# Recognition of a bacterial ester cyclase by a nanobody

The surface that the nanobody covered on this bacterial ester cyclase was largely hydrophobic, made of a helical face and neighboring loops with exposed backbone.

Target sequence: MNIERLKQKMVEFETAINHANEALMQQLVDSQAPFYTPIATEPLYGAAGFLAVVHFLRSGFADVHWKLEEAVAEGNTVAVRWTCSGTHSGEFMGIPPTGKRFSICTMNFYRFNDQEQIVSDTAAEGMIGILRAIGAVS

Starting nanobody: QLQLVESGGGLVQAGGSMRLSCAASRNANGLWRGWHRQAPGKQRELVAKIFFTVTTYADSVKGRFTISRDNTKNTVYLQMNSLKVEDTAVYYCAAEIPILGREYWGQGTQVTVSS

Modelled complex:
């Protein structure tokens, strides 16, 4: 598998998520692949799964943006570091808009099939995962 | 405060069709929207829910019921076809904050399917 082509796929993916581009996302993601997302306990499938998360964030952060900071590839896997940022401009998870900005680092491992489509997305959970597990946050 | 208002319930013959509507008092497009039902003597159960284009259905209604949304009206619909007597219940419109699970409920509308 050509790792430079896979890194280029992540540049296309950056465009797809920043524009909520369904047609492009459908080309980039295996339609049958299950993805585990923060919006549901059951997996969501294919491009619709990714776009549901994008639209969820846009509902509270109209200017949400992902910047691809770096990508490291081996075999059929690309690890990506993102900067995700936005302004709290709409109600989000029951919280009225505060006007505050966030800018956070996020990290994902993407695995590809033989057609160079994403079949797996593993996200870092970070400290919030620990705090949630012990009941320190809901 | 988010308010949900159901409409469209009533009496229908088995094999018939009915459409329920649920209007939200303000933009609720970032929430799960859906329908639950409670038959006499039974626990309330999920019927269908929708988040943007993602839909989920109870097994007992798959292929017969369709959930849809009109974002411009903050309204969610439940199209119920091939109705059975066992579909008789009070149907409740619901909205749920993702992750947190906080729920908002309508008052309920009676659907009665006669044989």
């Amino acid at each position: 598998m050509n790792i430079e082509r896979l890194k280029q796929k992540m540049v296309e993916f950056e465009t797809a998520i920043n524009h909520a581009n369904e047609a492009l996302m459908q080309q980039l993601v295996d339609s049958q692949a299950p993805f585990y997302t923060p919006i549901a306990t059951e997996p969501l499938y294919g491009a619709a799964g990714f776009l549901a998360v994008v639209h969820f964030l846009r509902s509270g952060f109209a200017d949400v943006h992902w910047k691809l900071e770096e990508a490291v590839a081996e075999g059929n896997t690309v690890a990506v570091r993102w900067t995700c940022s936005g302004t709290h401009s709409g109600e989000f998870m029951g919280i009225p808009p505060t006007g505050k900005r966030f800018s956070i680092c996020t990290m994902n491992f993407y695995r590809f099939n033989d057609q160079e489509q994403i079949v797996s997305d593993t996200a870092a959970e970070g400290m919030i995962g620990i705090l949630r597990a012990i009941g320190a946050v809901s | 405060q988010l308010q949900l208002v159901e409409s469209g319930g009533g009496l229908v013959q088995a094999g018939g069709s009915m459409r329920l509507s649920c209007a939200a008092s303000r933009n609720a497009n970032g929430l799960w929207r859906g329908w639950h039902r409670q038959a006499p003597g039974k626990q309330r159960e999920l019927v269908a829910k929708i988040f943007f284009t993602v839909t989920t259905y109870a097994d007992s209604v798959k292929g017969r019921f369709t959930i849809s949304r009109d974002n411009t009206k903050n309204t969610v619909y439940l199209q119920m076809n091939s109705l059975k007597v066992e579909d008789t219940a009070v149907y409740y419109c619901a909205a749920e904050i993702p992750i947190l699970g906080r729920e908002y409920w309508g008052q309920g509308t009676q659907v009665t399917v006669s044989s």

All structures and outcomes here were computed, and no affinity was measured. Numbering runs sequentially along each chain rather than by an antibody scheme.

Initially, the binder's W32 in CDR1 hydrogen-bonded to the backbone of target I39. F51 and F52 in CDR2 met the helix around target F56, while CDR3 lay against target P38, I39, F56 and M93. Each variant was compared with its parent sequence, the best design at that point.

## W32M and F51K

With W32M and F51K in place, the target was predicted to be engaged far worse than by the parent sequence. Methionine lacked the hydrogen-bond donor of W32's ring, and lysine put a charge where F51 had touched target I39, A52 and F56. Either could have hurt, but no reliable pose emerged.

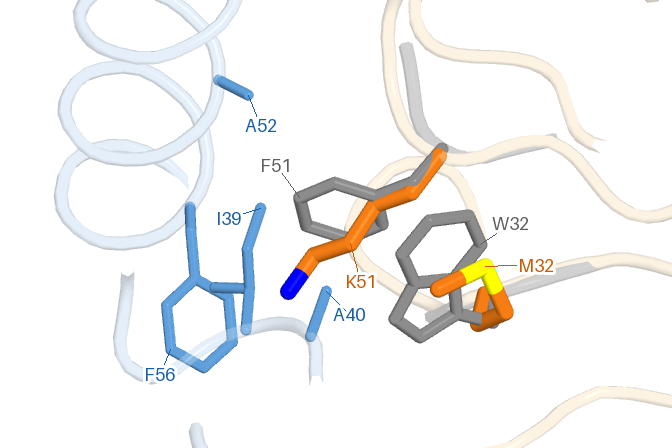
F51K and W32M laid onto the earlier pose, with old side chains gray, new ones orange, and target I39, A40, A52 and F56 blue. Here and below, any dashes link polar atoms that lie close in one sampled model; the text counts only contacts that most of the models share.

## F51I and I99F

The F51I and I99F variant was expected to bind worse. CDR2 lost a ring beside target F56, while CDR3 gained one where I99 had met target P38 and M93. Both swaps preserved hydrophobicity, suggesting that shape mattered, although the new contacts were uncertain.

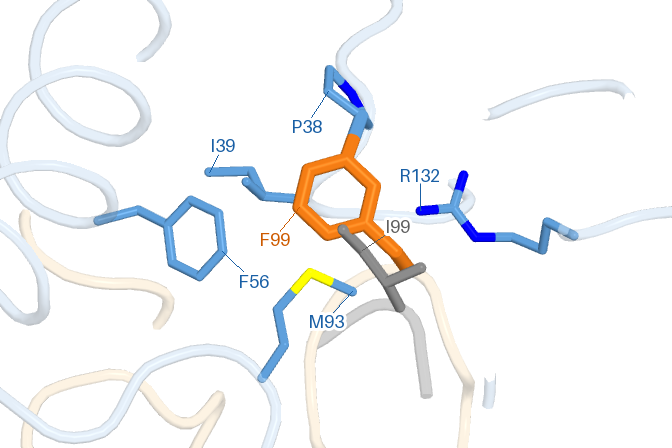
I99F near target P38, I39 and M93.

## P98L and L100G

Applied to the parent sequence, P98L and L100G disfavored predicted binding. The binder's P98 had rested on target I39 and F56, and L100 on target M93. Losing proline and adding glycine may have loosened CDR3, though the variant could not be placed with confidence.

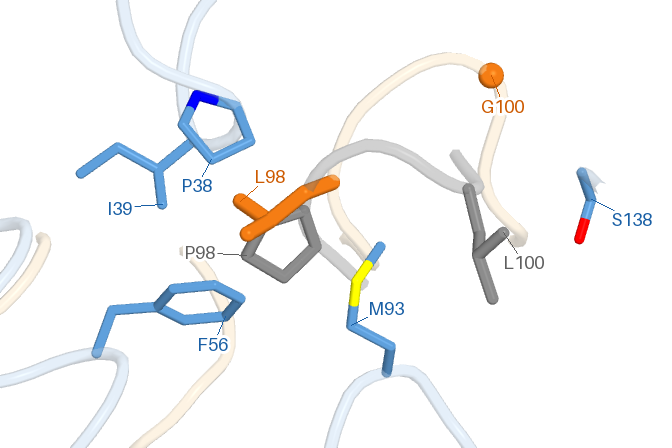
P98L and L100G near target I39, F56 and M93.

## F52L and I97W

With F52L and I97W, modelled affinity fell. Leucine removed the ring that had met target H55 and F56, and tryptophan enlarged a CDR3 residue beside target M93. Without a dependable pose, lost packing and crowding both remained possible. The starting design remained the parent sequence.

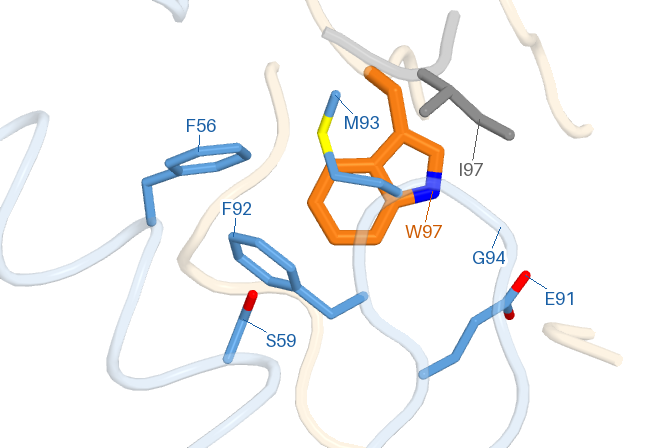
I97W near target F56, F92 and M93.

## V54Y and I99L

Under V54Y and I99L, computed affinity went up sharply. In CDR2, V54 had only grazed the target, whereas tyrosine lay against target L44, A48 and G49 and hydrogen-bonded to the backbone of Y45. L99 kept the contacts with target P38 and M93. Elsewhere, the binder's F52 reached target S59, and I97 left target M93.

Tyrosine's longer reach offered a plausible explanation, but the swaps were not tested apart. Both were carried forward.

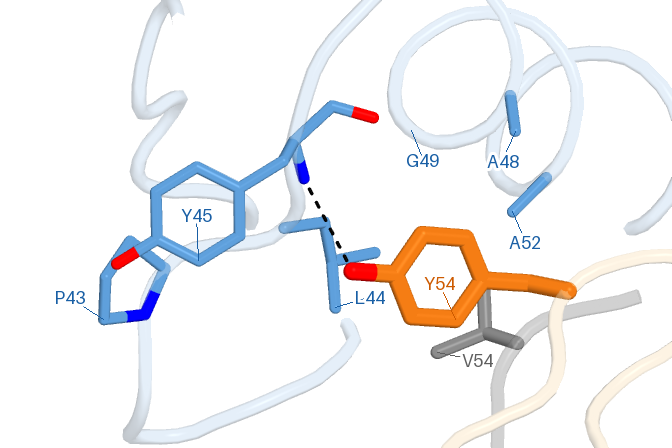
V54Y near target L44, Y45, A48 and G49.

## W32M and Y54W

With W32M and Y54W in place, predicted engagement was worse than for the new parent sequence. M32 touched only target A40, giving up I39 and L44, while W54 retained tyrosine's packing partners. The hydrogen bonds to the backbone of target I39 and Y45 disappeared, and new ones from the binder's T53 to target A48 and A52 apparently did not compensate.

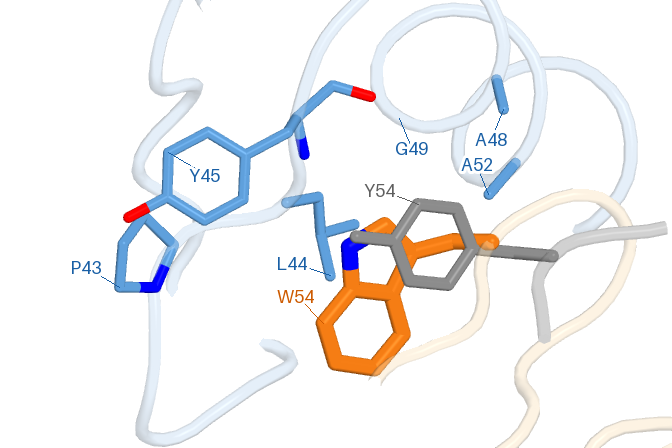
Y54W near target L44, Y45, A48 and G49.

## Y54F and P98L

The Y54F and P98L variant was expected to bind far worse. Phenylalanine lacked the hydroxyl suited to the backbone of target Y45, and leucine replaced the rigid proline beside target I39 and F56. No trustworthy pose was available to explain the decline.

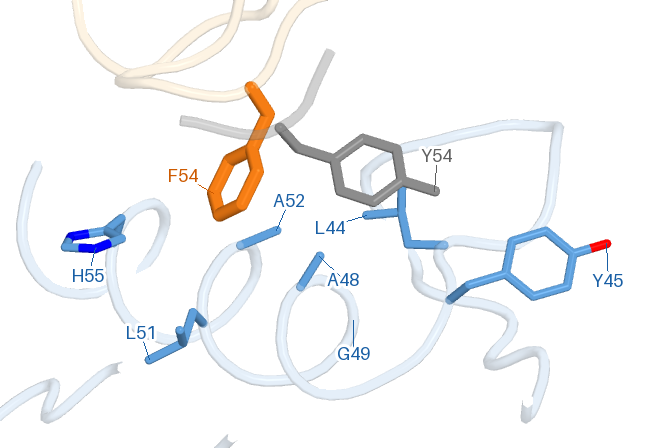
Y54F near target L44, Y45 and A48.

## Y54I and L100E

Applied to the parent sequence, Y54I and L100E were roughly neutral for predicted binding and were not kept. I54 touched only target A48, and E100, like the leucine before it, merely brushed target M93. The binder's I97 regained target M93, but W32 and F52 lost some packing. The contacts did not explain this tolerance, which suggested that tyrosine's hydrogen bond was not indispensable.

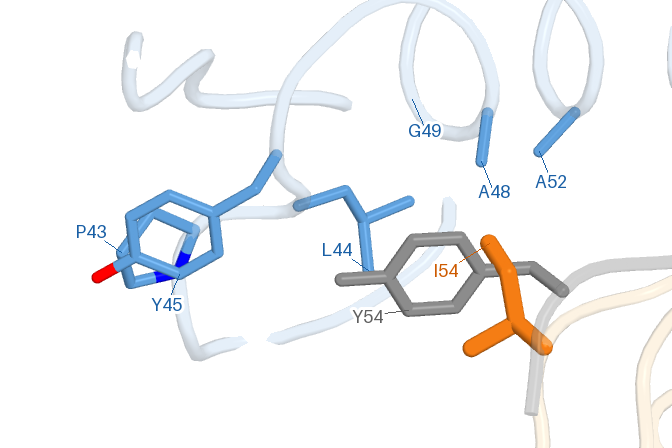
Y54I near target L44, Y45 and A48.

## F51D and L99M

With F51D and L99M, modelled affinity fell steeply, and the pose was unresolved. Methionine was a conservative replacement beside target P38 and M93. Aspartate brought charge to a position facing the nonpolar target I39, A52 and F56, making the cost of shedding its water a likely but unproven cause.

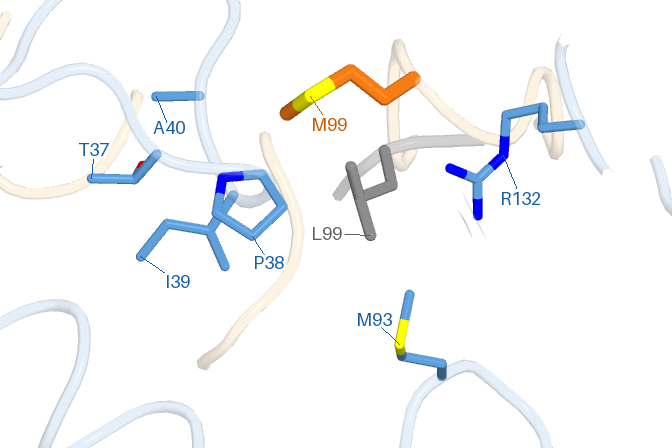
L99M near target P38, I39 and M93.

## I97L and L99I

Under I97L and L99I, computed affinity went up. L97 settled against target M93, where I97 had made no stable contact. The restored I99 kept target P38 and M93, added I39, and formed a main-chain hydrogen bond with the backbone of P38. The altered branching may have seated CDR3 more snugly. This variant became the parent sequence.

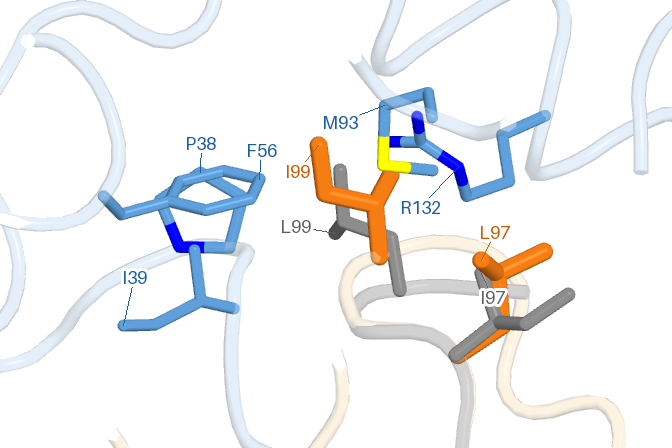
I97L and L99I near target P38, I39 and M93.

## R26N and G101D

With R26N and G101D in place, the target was predicted to be engaged about as well as by the parent sequence, which was retained. CDR1 lost the salt bridge from R26 to target E91, suggesting that this pairing contributed little. Position 101 in CDR3 made no lasting contact before or after.

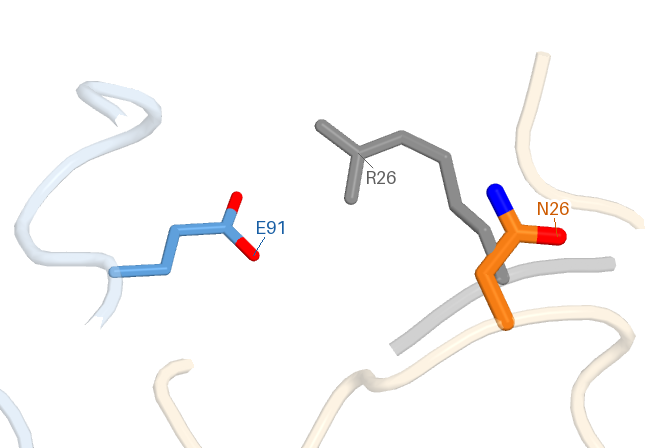
R26N near target E91.

## N29A and G101D

The N29A and G101D variant was expected to bind about equally and was not adopted. Neither position held a steady contact in either form. As in the preceding variant, the binder's P98 traded target F56 for T41, and I99 lost target I39 and its bond to P38. The shared G101D may therefore have shifted CDR3 at little net cost.

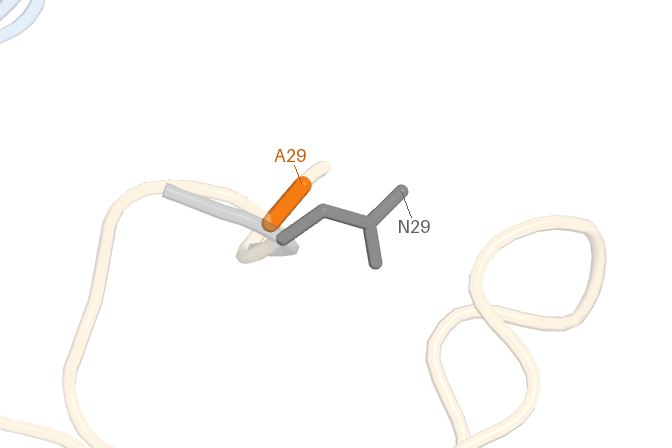
N29A, with no target residue close enough to be drawn.

## W32S and P98Y

Applied to the parent sequence, W32S and P98Y strongly disfavored predicted binding. Serine lost tryptophan's hydrogen bond to target I39 and its packing against A40 and L44, presumably being too short. Y98 lay along target I39, A40 and T41, abandoning proline's contacts with F56 and M93. New contacts elsewhere, with target Y45 and R132, seemed insufficient to offset this.

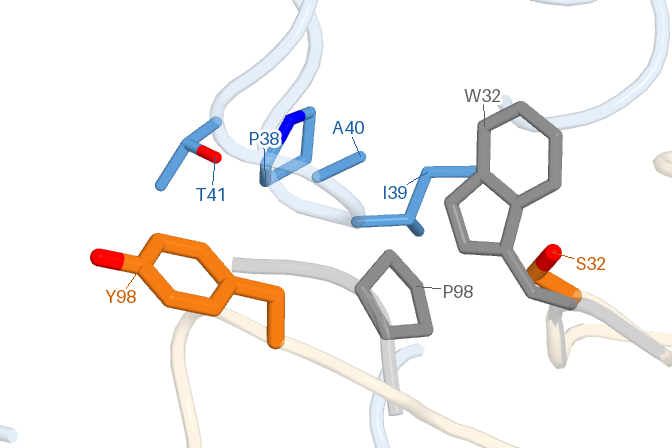
W32S and P98Y near target P38, I39, A40 and T41, with the old binder laid onto the new pose.

## F52Y and Y54F

With F52Y and Y54F, modelled affinity fell sharply and the pose shifted. Y52 kept target H55 but exchanged F56 and S59 for A48, L51 and A52. F54 lost the bond to target Y45, and the binder's W32 and P98 lost packing around the target's I39 loop. Moving a hydroxyl within CDR2 thus appeared to disturb the wider interface.

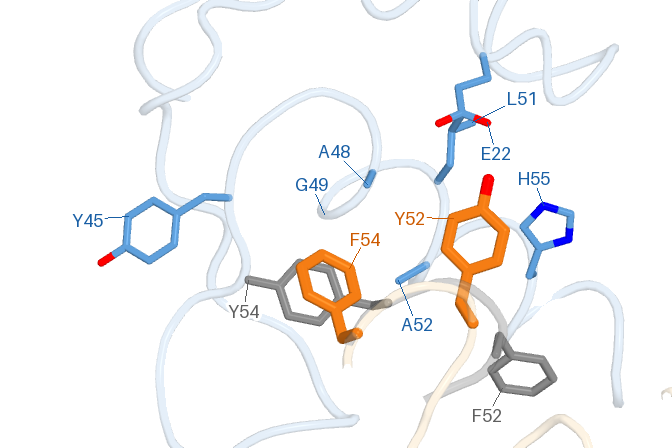
F52Y and Y54F near target Y45, A48, L51, A52 and H55.

## F52E and L100N

Under F52E and L100N, computed affinity went far down. E52 retained target H55 but lost F56 and S59, while N100 gave up leucine's contacts with target M93 and S138. The binder's L97 also left M93. Since a polar residue had been tolerated at position 100 earlier, losing the F52 ring seemed the likelier cause.

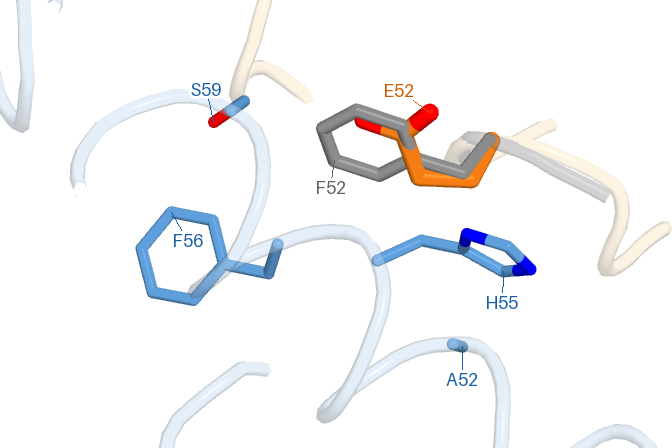
F52E near target H55, F56 and S59.

## F52I and Y54I

With F52I and Y54I in place, predicted engagement was far worse, and no convincing pose was found. Both rings had covered the target helix. I54 had been tolerated in another background, which pointed tentatively to the loss of F52 beside target H55 and F56, or to the combined loss.

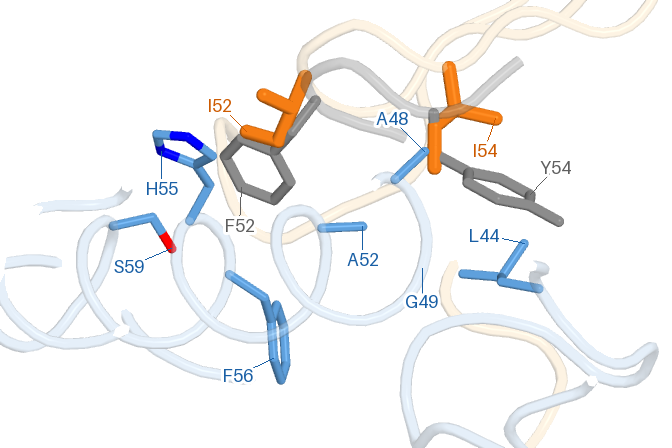
F52I and Y54I near target L44, A48, H55 and F56.

## T53S and Y54F

The T53S and Y54F variant was expected to bind far worse, and its placement was uncertain. The binder's T53 had only skimmed target H55, so suspicion fell on the lost bond to target Y45. Every Y54F variant fared badly, but each carried another swap, and the tolerance of I54 argued against the missing hydroxyl being the whole explanation.

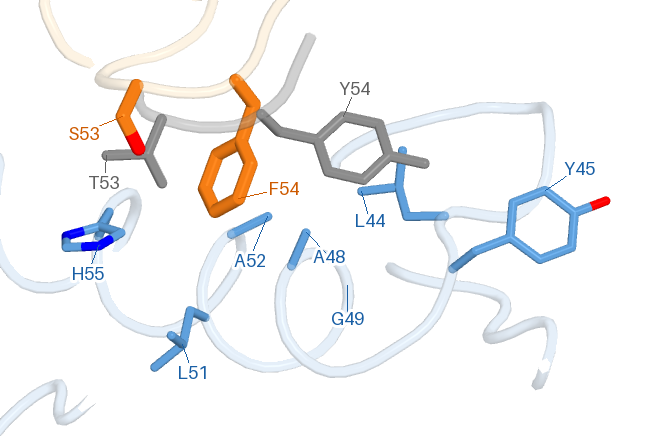
T53S and Y54F near target Y45, A48 and H55.

## R26E and W32V

Applied to the parent sequence, R26E and W32V strongly disfavored predicted binding. E26 lost the salt bridge to target E91, and V32 no longer reached target I39, A40 or L44. The earlier tolerance of R26N implicated the missing tryptophan, although repulsion between the glutamates could have contributed.

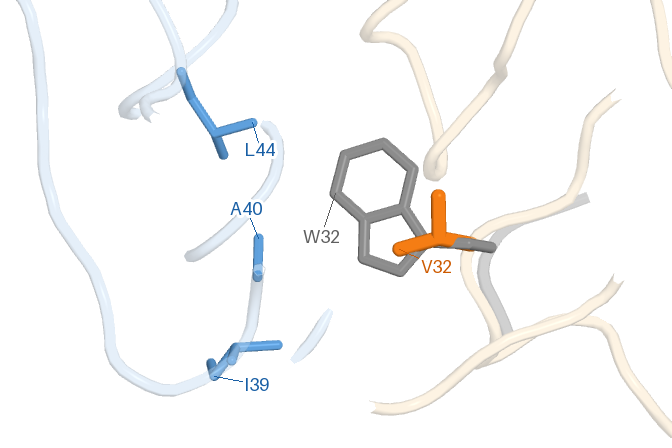
W32V near target I39, A40 and L44.

## The resulting design: V54Y and I97L

The best design overall came from the I97L and L99I variant. Because position 99 had returned to isoleucine, it differed from the start only by V54Y and I97L. It was predicted to bind far better than the starting nanobody, with moderate confidence in the modelled interface.

Final nanobody: QLQLVESGGGLVQAGGSMRLSCAASRNANGLWRGWHRQAPGKQRELVAKIFFTYTTYADSVKGRFTISRDNTKNTVYLQMNSLKVEDTAVYYCAAELPILGREYWGQGTQVTVSS

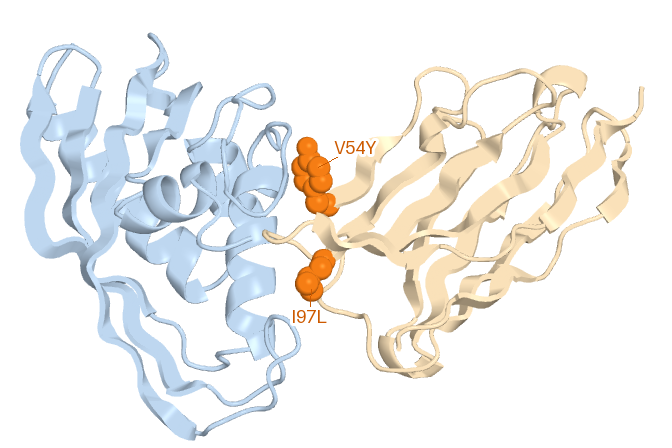
The final complex, with the target pale blue, the binder pale orange, and the V54Y and I97L side chains as orange spheres.

## What the target asked of a binder

The predictions favored aromatic packing combined with hydrogen bonds to exposed target backbone. On the binder, this meant tryptophan at 32 for the target's I39 loop, phenylalanines at 51 and 52 for the helix around target F56, and tyrosine at 54 reaching target L44 and Y45. In CDR3, they favored L97, P98 and I99, nonpolar residues fitted around target P38, I39 and M93. Binder positions 26, 29, 100 and 101 appeared more permissive.

The predictions disfavored variants with charged or aliphatic residues at binder positions 51 or 52, smaller side chains at 32, phenylalanine at 54, or added bulk at 97 to 99. Because swaps always came in pairs, each of these preferences remained an inference.